# Mutating a nanobody against a TonB C-terminal domain-containing protein

Target, a TonB C-terminal domain-containing protein: MVKPPYPPMSKRLQEAGTAIVQLLIDERGAIESAHVVRSSGYRRLDDAARDAVLASTCTPHIVDGTVKRATAAVPFTFGFTN

Starting nanobody (both chains numbered sequentially): QVQLQESGGGLVQPGGSLRLSCAASGSIGYSVDMGWYRQTPGNQRELVATIDYFGSADYADSLKGRFTISRENAENTVYLQMNSLKPEDTAIYYCKYRELDRNFRFRDYWGQGTQVTVSS

Predicted complex (target, then binder):
Amino acid sequence: MVKPPYPPMSKRLQEAGTAIVQLLIDERGAIESAHVVRSSGYRRLDDAARDAVLASTCTPHIVDGTVKRATAAVPFTFGFTN
Amino acid sequence: QVQLQESGGGLVQPGGSLRLSCAASGSIGYSVDMGWYRQTPGNQRELVATIDYFGSADYADSLKGRFTISRENAENTVYLQMNSLKPEDTAIYYCKYRELDRNFRFRDYWGQGTQVTVSS
């Protein structure tokens, strides 16, 4: 599971929220680009989500025997436990 | 695991219209594409239209102008508005849903199909 680390300063300041990151996936399954399309309300959390996506890879997107580019929207929720 | 519920098919006269819908439910991942394919007996499924999460649509060239695909992301539902129907549009229409799972692997789901029959 792709999970961004909770930034230490955000934990200290009790920042929380959900960022939605749009990602573009090339024909090889590599993440070609990522950007936040819905902010968590905090830039630090948004950056952590985007960076986690950019550090990841997908499997190749195969449609009817042909590799294709794809796009997706992925939510990342930062919250407190205990 | 995703379940697809298709509806809107049936019998219609030439020149008529139908609206197909397909809703995805269950353990849904991160939506990529939704779309429609169609198949006649003895032939391969052919693309009708796809639409990505952000509303970018792609259509088979032969159907351009008569069919419109749209989606409602809050309900994970895709629609196909079919106008000016012709007998050659008679086919089983299949909904396709593509998602990323939480490991960023693609998964495809197909509906059971809905029959569209265009005949006088």

All structures and binding changes here were predicted by computation, and none was measured.

## Gly30, Ser102 and Thr103

The first design gave the binder glycine in place of Tyr30, serine in place of Arg102 and threonine in place of Asn103. Set against the start, it was a stronger predicted binder and became the baseline.

In CDR1, Tyr30 had rested against target Val74 and Pro75. Glycine only grazed them, but neighbouring Ser31 gained a backbone hydrogen bond with target Ala73, perhaps because removing the ring let the backbones approach. In CDR3, Ser102 kept a backbone bond with target Val2, while Thr103 lost asparagine's bond to target Met1. No single mutation could be credited.

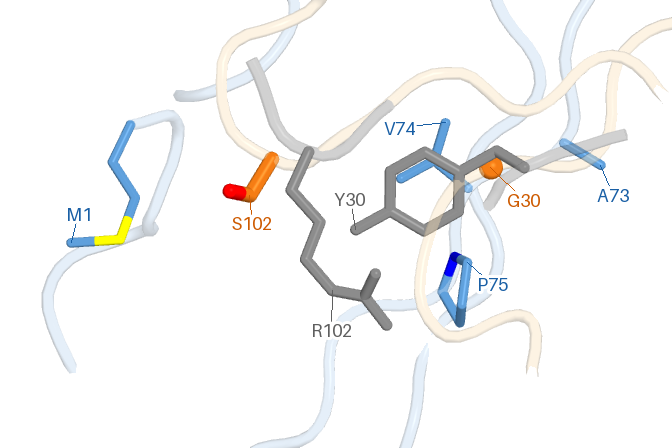
Gly30 and Ser102 near target Met1, Ala73, Val74 and Pro75, with old side chains gray, new ones orange and target residues blue. These views use one predicted model apiece and draw its polar contacts as dashes; the discussion ignores those that don't recur across predictions.

## Leu28

Next came leucine in place of Ile28 in CDR1. Predicted binding improved, and this became the baseline. Neither side chain made lasting contact with the target, so the contacts did not explain the gain.

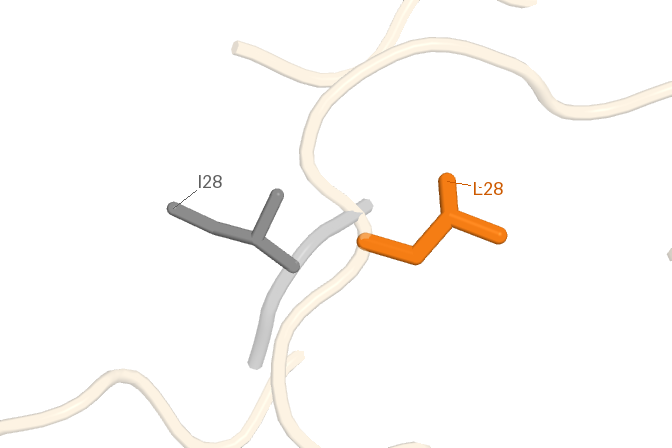
Leucine in place of Ile28, with no target residue close enough to draw.

## Gly53, Gln100 and Trp106

This design had glycine in place of Tyr53, glutamine in place of Leu100 and tryptophan in place of Phe106. Predicted affinity declined from the baseline, which was kept.

The binder shifted, and Tyr53 in CDR2, Phe54 and Ser31 all lost their contacts with target Ala73 as the first became glycine. Leu100 had lain against target Leu23, Cys58 and Ala72, a largely nonpolar patch likely to suit glutamine poorly, and Gln100 met Val74 instead. Hydrogen bonds from Trp106 to target Thr59 apparently did not compensate.

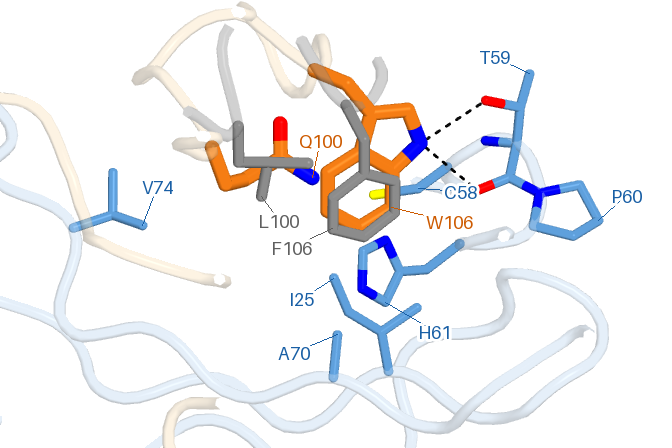
Trp106 and Gln100 among target Ile25, Cys58, Thr59, His61 and Val74.

## Tyr100, Ala102 and Tyr104

CDR3 received tyrosine in place of Leu100, alanine in place of Ser102 and tyrosine in place of Phe104. The substitutions sharply reduced predicted affinity and were dropped.

Phe104 had filled a hydrophobic pocket lined by target Val2, Leu23, Ile31, Val53 and residues 56 to 58, with a backbone bond to Thr59. Tyr104 held none of this, and Ala102 lost the bond to target Val2. Tyr100 touched more of the target than leucine had, but that seemed a poor exchange for the pocket.

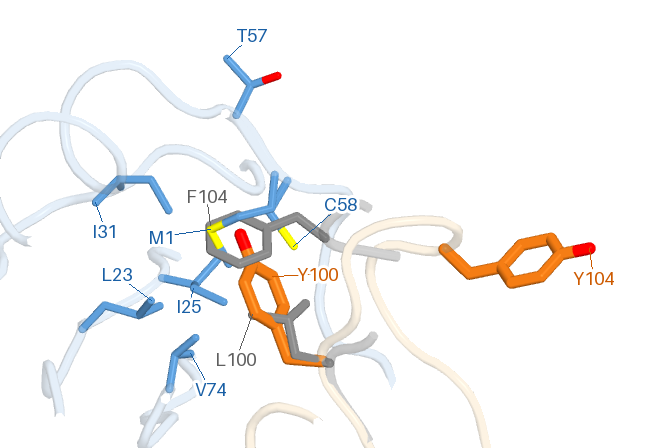
Tyr104 and Tyr100 near target Leu23, Ile25, Ile31 and Cys58, with the old binder laid onto the new pose.

## Ile32

With isoleucine in place of Val32 in CDR1, the modelled interface was plausibly less stable, so valine stayed. The longer side chain firmed up a faint contact with target Ala72, but binder Phe106 lost target Ala70. The extra bulk may have nudged CDR3 aside.

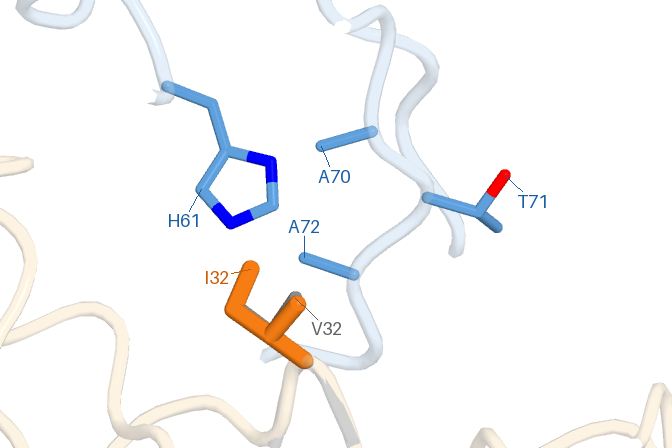
Ile32 beside target His61, Ala70, Thr71 and Ala72.

## Trp30, Gln32 and Ile104

This variant carried tryptophan in place of Gly30, glutamine in place of Val32 and isoleucine in place of Phe104. It was predicted to bind far more weakly than the baseline and was set aside.

The complex could not be modelled reliably, leaving no new contacts to interpret. The mutations had enlarged two residues near the target's 71 to 75 stretch while also changing the pocket residue, and any of them might have contributed.

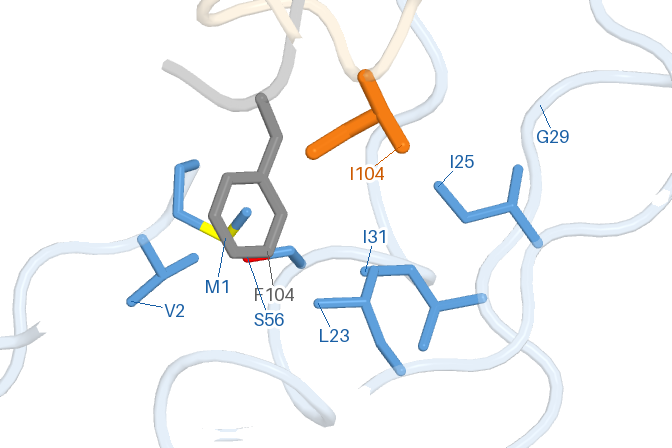
Ile104 in an uncertain model, near target Val2, Leu23, Ile25 and Ile31.

## His98

For histidine in place of Arg98 in CDR3, the binding prediction was essentially unchanged, and arginine was retained. Both side chains lay against target His61 and hydrogen-bonded to it. That suggested a polar partner could serve here without arginine's full positive charge.

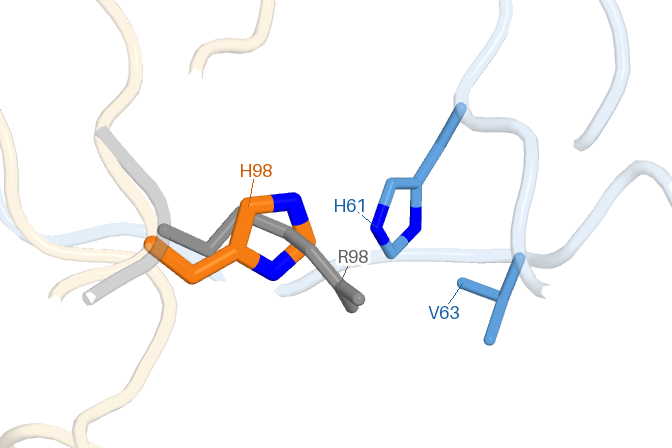
His98 beside target His61 and Val63.

## Met53, Leu54 and Tyr100

Here the binder had methionine in place of Tyr53, leucine in place of Phe54 and tyrosine in place of Leu100. Predicted affinity fell steeply, and the baseline stood.

No trustworthy binding arrangement emerged. The two CDR2 rings had covered target Gln22, Thr71 and Ala73, and both were removed as position 100 grew. Tyr100 had now appeared in two large losses, though never alone.

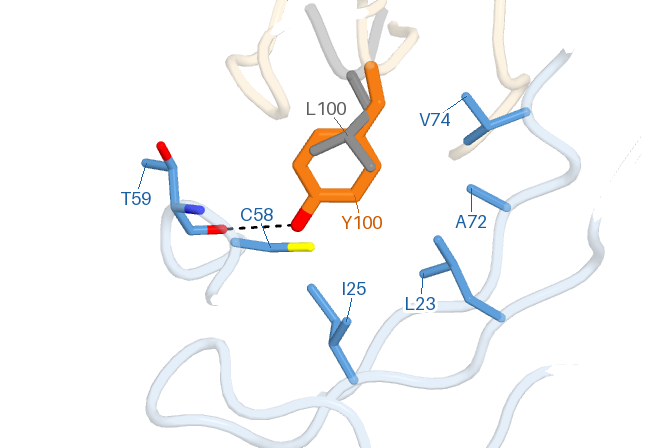
Tyr100 in an uncertain model, near target Leu23, Ile25, Cys58 and Val74.

## Leu102

Putting leucine in place of Ser102 was neutral for predicted affinity, so serine remained. Both residues touched target Met1 and made the backbone bond with Val2. Because that bond uses no side-chain atoms, it could plausibly survive a change from small and polar to larger and nonpolar.

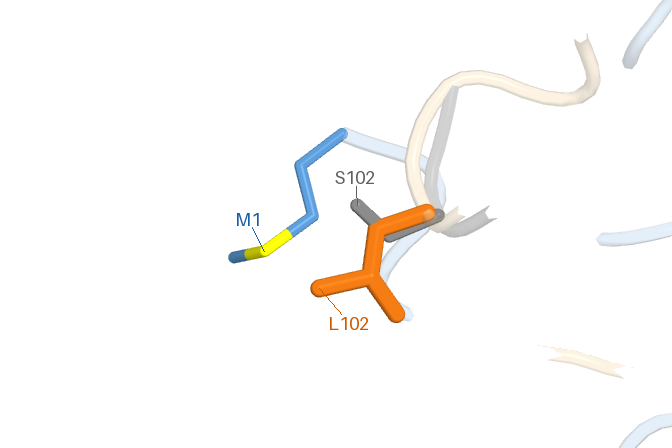
Leu102 next to target Met1.

## Tyr30, Pro102 and Asn103

This design combined tyrosine in place of Gly30, proline in place of Ser102 and asparagine in place of Thr103. The modelled interface was plausibly much less stable, and the mutations were discarded.

Tyr30 and Asn103 recovered their starting contacts, and Pro102 kept the bond to target Val2. However, Ser31 lost its bond with target Ala73, again suggesting that a ring at position 30 hindered backbone pairing. Binder Arg98 also came near target Lys68, where like charges could repel.

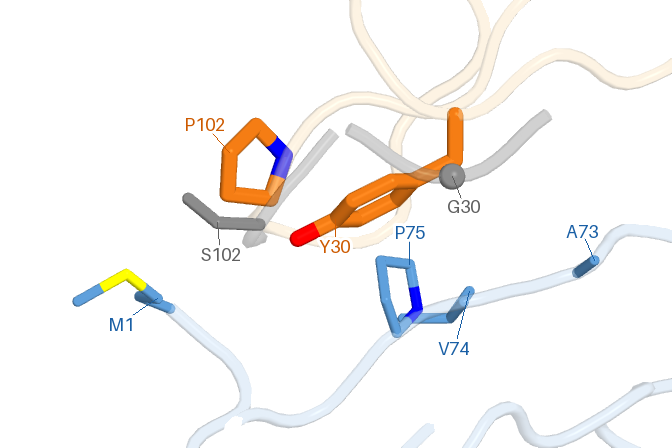
Tyr30 and Pro102 near target Met1, Ala73, Val74 and Pro75.

## Tyr104

The variant with only tyrosine in place of Phe104 was a far weaker predicted binder than the baseline, which was kept.

The ring stayed at the pocket but lost target Val2, Val53 and Thr57, and Ser102 lost its backbone bond with target Val2. Tyrosine adds just a hydroxyl, so the likely cost was fitting a polar group into a snug, greasy space. This mutation alone might have accounted for the earlier loss involving Tyr104.

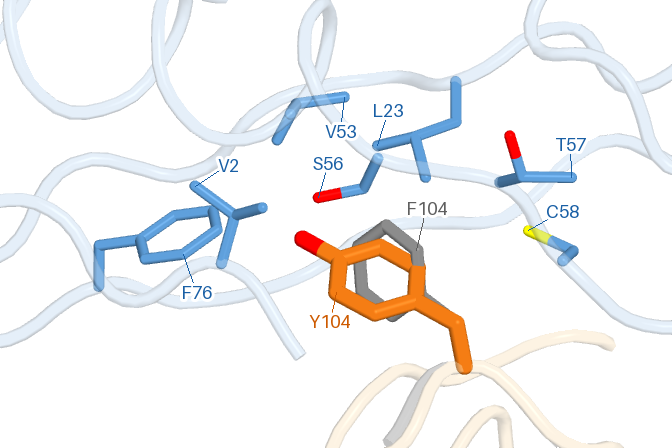
Tyr104 among target Val2, Leu23, Val53, Ser56 and Cys58.

## Ala32, Trp53 and Arg103

The next mutations were alanine in place of Val32, tryptophan in place of Tyr53 and arginine in place of Thr103. Binding was predicted to weaken, and none was carried forward.

Each new residue made much the same contacts as the old one, so the larger side chains bought nothing obvious. Elsewhere, Phe54 lost target Ala73 and Phe106 lost target Ala70, though other contacts formed and the cause remained unclear.

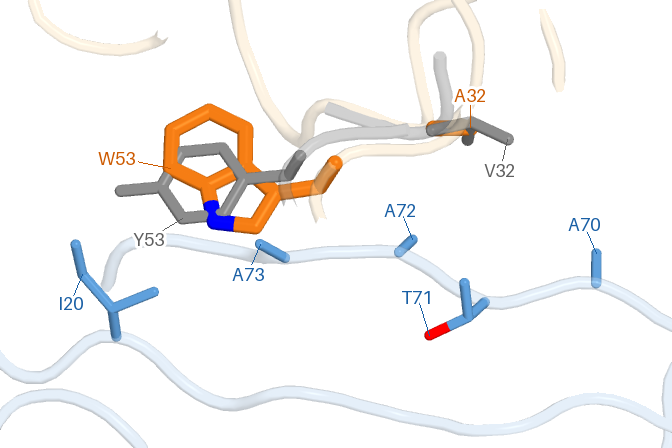
Trp53 and Ala32 near target Ile20 and Ala70 through Ala73.

## His102

With histidine in place of Ser102, predicted affinity declined and serine again stayed. Contact with target Met1 and the bond to Val2 persisted, just as with leucine. The contacts did not reveal why histidine fared worse.

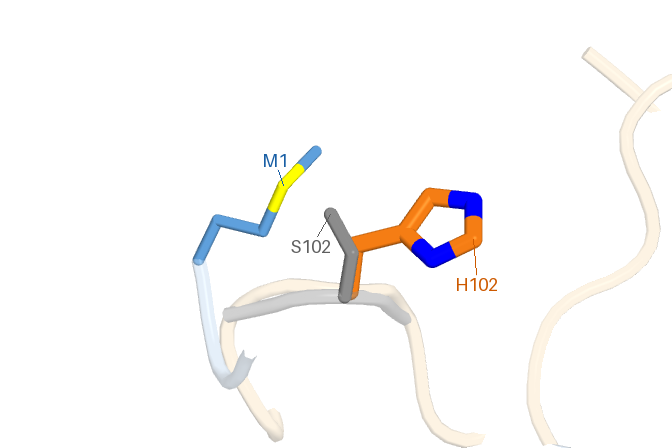
His102 next to target Met1.

## Trp52, Ile98 and Tyr104

This design used tryptophan in place of Asp52, isoleucine in place of Arg98 and tyrosine in place of Phe104. The substitutions greatly reduced predicted affinity and were not kept.

Trp52 in CDR2 reached target Gln22 and Thr71, while Phe54 lost target Thr71 and Ala73. Ile98 touched target His61 but could not hydrogen-bond through its side chain. Tyr104 found a polar partner in target Ser56 yet left Val2, Leu23, Ile31 and Val53, consistent with a hydroxyl being unwelcome deep in the pocket.

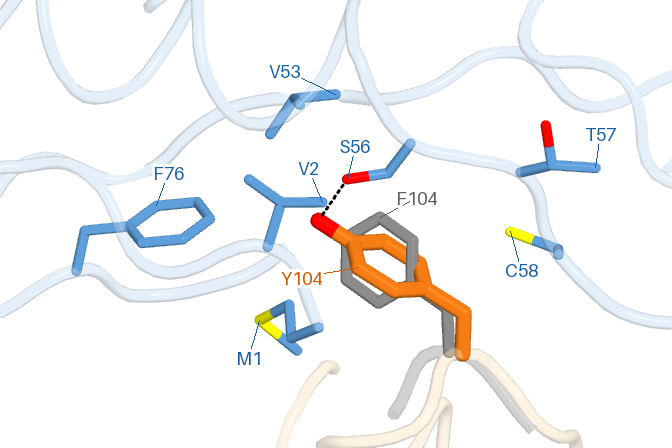
Tyr104 near target Met1, Val2, Val53, Ser56 and Cys58.

## Ile54

After placing isoleucine in place of Phe54, the modelled interface was plausibly as stable as before, and the baseline was unchanged.

Isoleucine only brushed target Gln22 and Thr71 and lost Ala73. Meanwhile, binder Asp33 gained a hydrogen bond to target His61, and binder Asp58 formed a salt bridge with target Lys68. These polar contacts may have offset the missing ring.

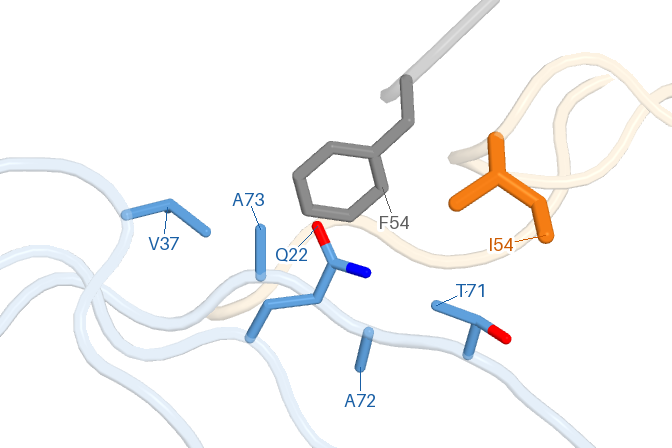
Ile54 near target Gln22, Thr71, Ala72 and Ala73.

## Ser29, Ala31 and Tyr54

This variant had serine in place of Gly29, alanine in place of Ser31 and tyrosine in place of Phe54. Set against the baseline, it was a weaker predicted binder and was dropped.

Ser29 settled against target Pro75, and the backbone bond with target Ala73 moved from position 31 to Gly30. Tyr54 kept only target Thr71. Ser102 and Phe104 both lost target Val2, suggesting that the rearrangement also loosened CDR3.

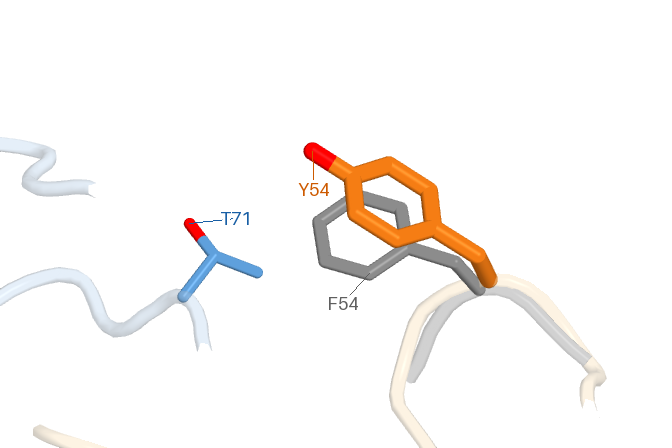
Tyr54 beside target Thr71, with the old binder laid onto the new pose.

## His54, Pro57 and Leu104

The binder next received histidine in place of Phe54, proline in place of Ala57 and leucine in place of Phe104. Predicted binding improved, making this the new baseline.

His54 hydrogen-bonded to target Thr71, which phenylalanine's ring could not do. Pro57 made no lasting target contact, though it might have stiffened CDR2. Leu104 remained nonpolar but touched only target Met1 and Val53, and the backbone bonds from Ser31 and Ser102 disappeared.

In exchange, Val32 and Asp33 engaged target His61, the latter through a hydrogen bond, and framework Leu47 met target Asp64. The grip seemed to have moved toward that target loop, although no mutation could be credited alone.

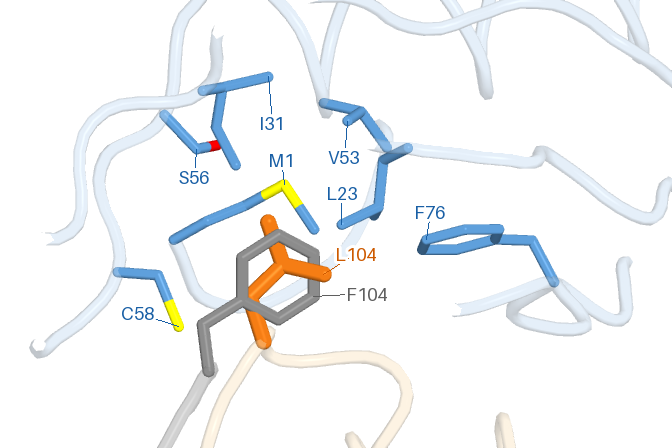
Leu104 near target Met1, Leu23, Ile31 and Val53.

## Ser29, Ala33 and Asn106

These mutations were serine in place of Gly29, alanine in place of Asp33 and asparagine in place of Phe106. Predicted affinity dropped far below the baseline, which stood.

The model gave no dependable placement for the binder. Alanine removed the side chain that had bonded to target His61, and asparagine removed the ring covering target Ile25, Cys58 and His61. Weakening two contacts at one site was a plausible cause.

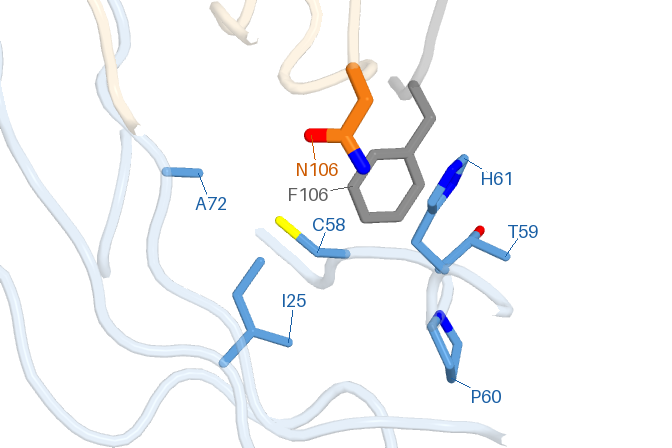
Asn106 in an uncertain model, near target Ile25, Cys58 and His61.

## Ile28, His33 and Phe104

This design had isoleucine in place of Leu28, histidine in place of Asp33 and phenylalanine in place of Leu104. The substitutions sharply reduced predicted affinity and were discarded.

Phe104 refilled the pocket, and Ser102 regained its bond with target Val2. However, His33 touched target His61 and Val63 without aspartate's hydrogen bond, and Val32 lost target His61. Ile28, which grazed target Pro75 as leucine had, also undid an earlier gain. A fuller pocket was evidently not enough.

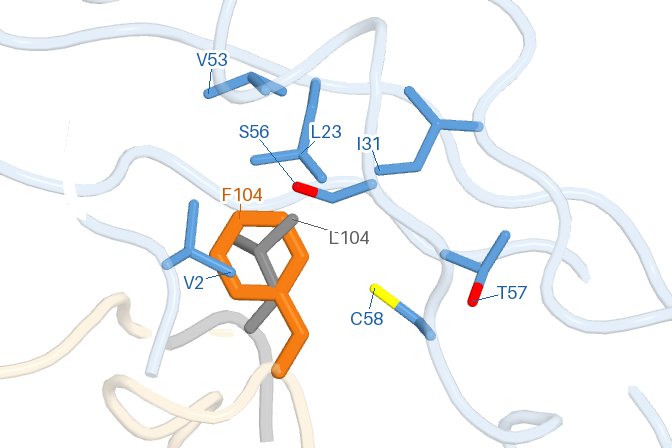
Phe104 among target Val2, Leu23, Ile31, Val53 and Cys58.

## The resulting nanobody

The best design carried Leu28, Gly30, His54, Pro57, Ser102, Thr103 and Leu104. It was predicted to bind far better than the start, with a confidently modelled interface.

Final sequence: QVQLQESGGGLVQPGGSLRLSCAASGSLGGSVDMGWYRQTPGNQRELVATIDYHGSPDYADSLKGRFTISRENAENTVYLQMNSLKPEDTAIYYCKYRELDSTLRFRDYWGQGTQVTVSS

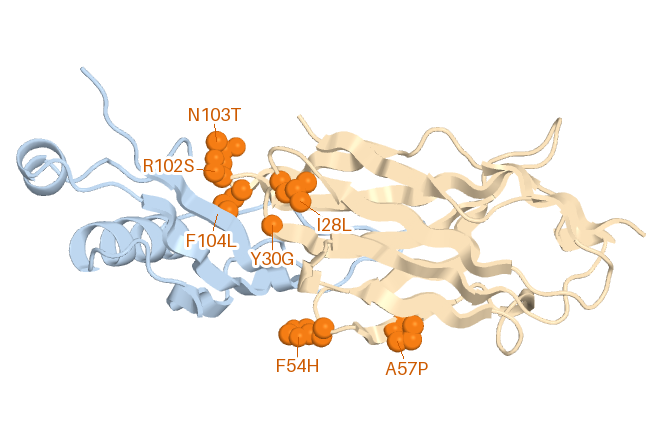
The final complex, with the target pale blue, the binder pale orange and side chains that differ from the start as orange spheres.

## What this target wanted

The predictions favored a nonpolar CDR3 face. Leu100 and Phe106 covered target Ile25, Val74, Cys58 and His61, while Leu104 met target Met1 and Val53. Leucine and phenylalanine both featured in improved designs at position 104, whereas every design with tyrosine there fell sharply.

Around the target's His61 loop, they favored polar partners: Asp33 and Arg98 hydrogen-bonded to His61, and binder Asp58 paired with target Lys68. Along the target's 71 to 73 strand, Tyr53 supplied a covering ring and a hydrogen bond to target Gln22, while His54 bonded to target Thr71.

The predictions also favored leucine at binder position 28 and disfavored isoleucine at 32 and histidine at 102. Bulky rings at 30 or 100 and the loss of Asp33 or Phe106 looked worth avoiding too, although that evidence came only from combined mutations.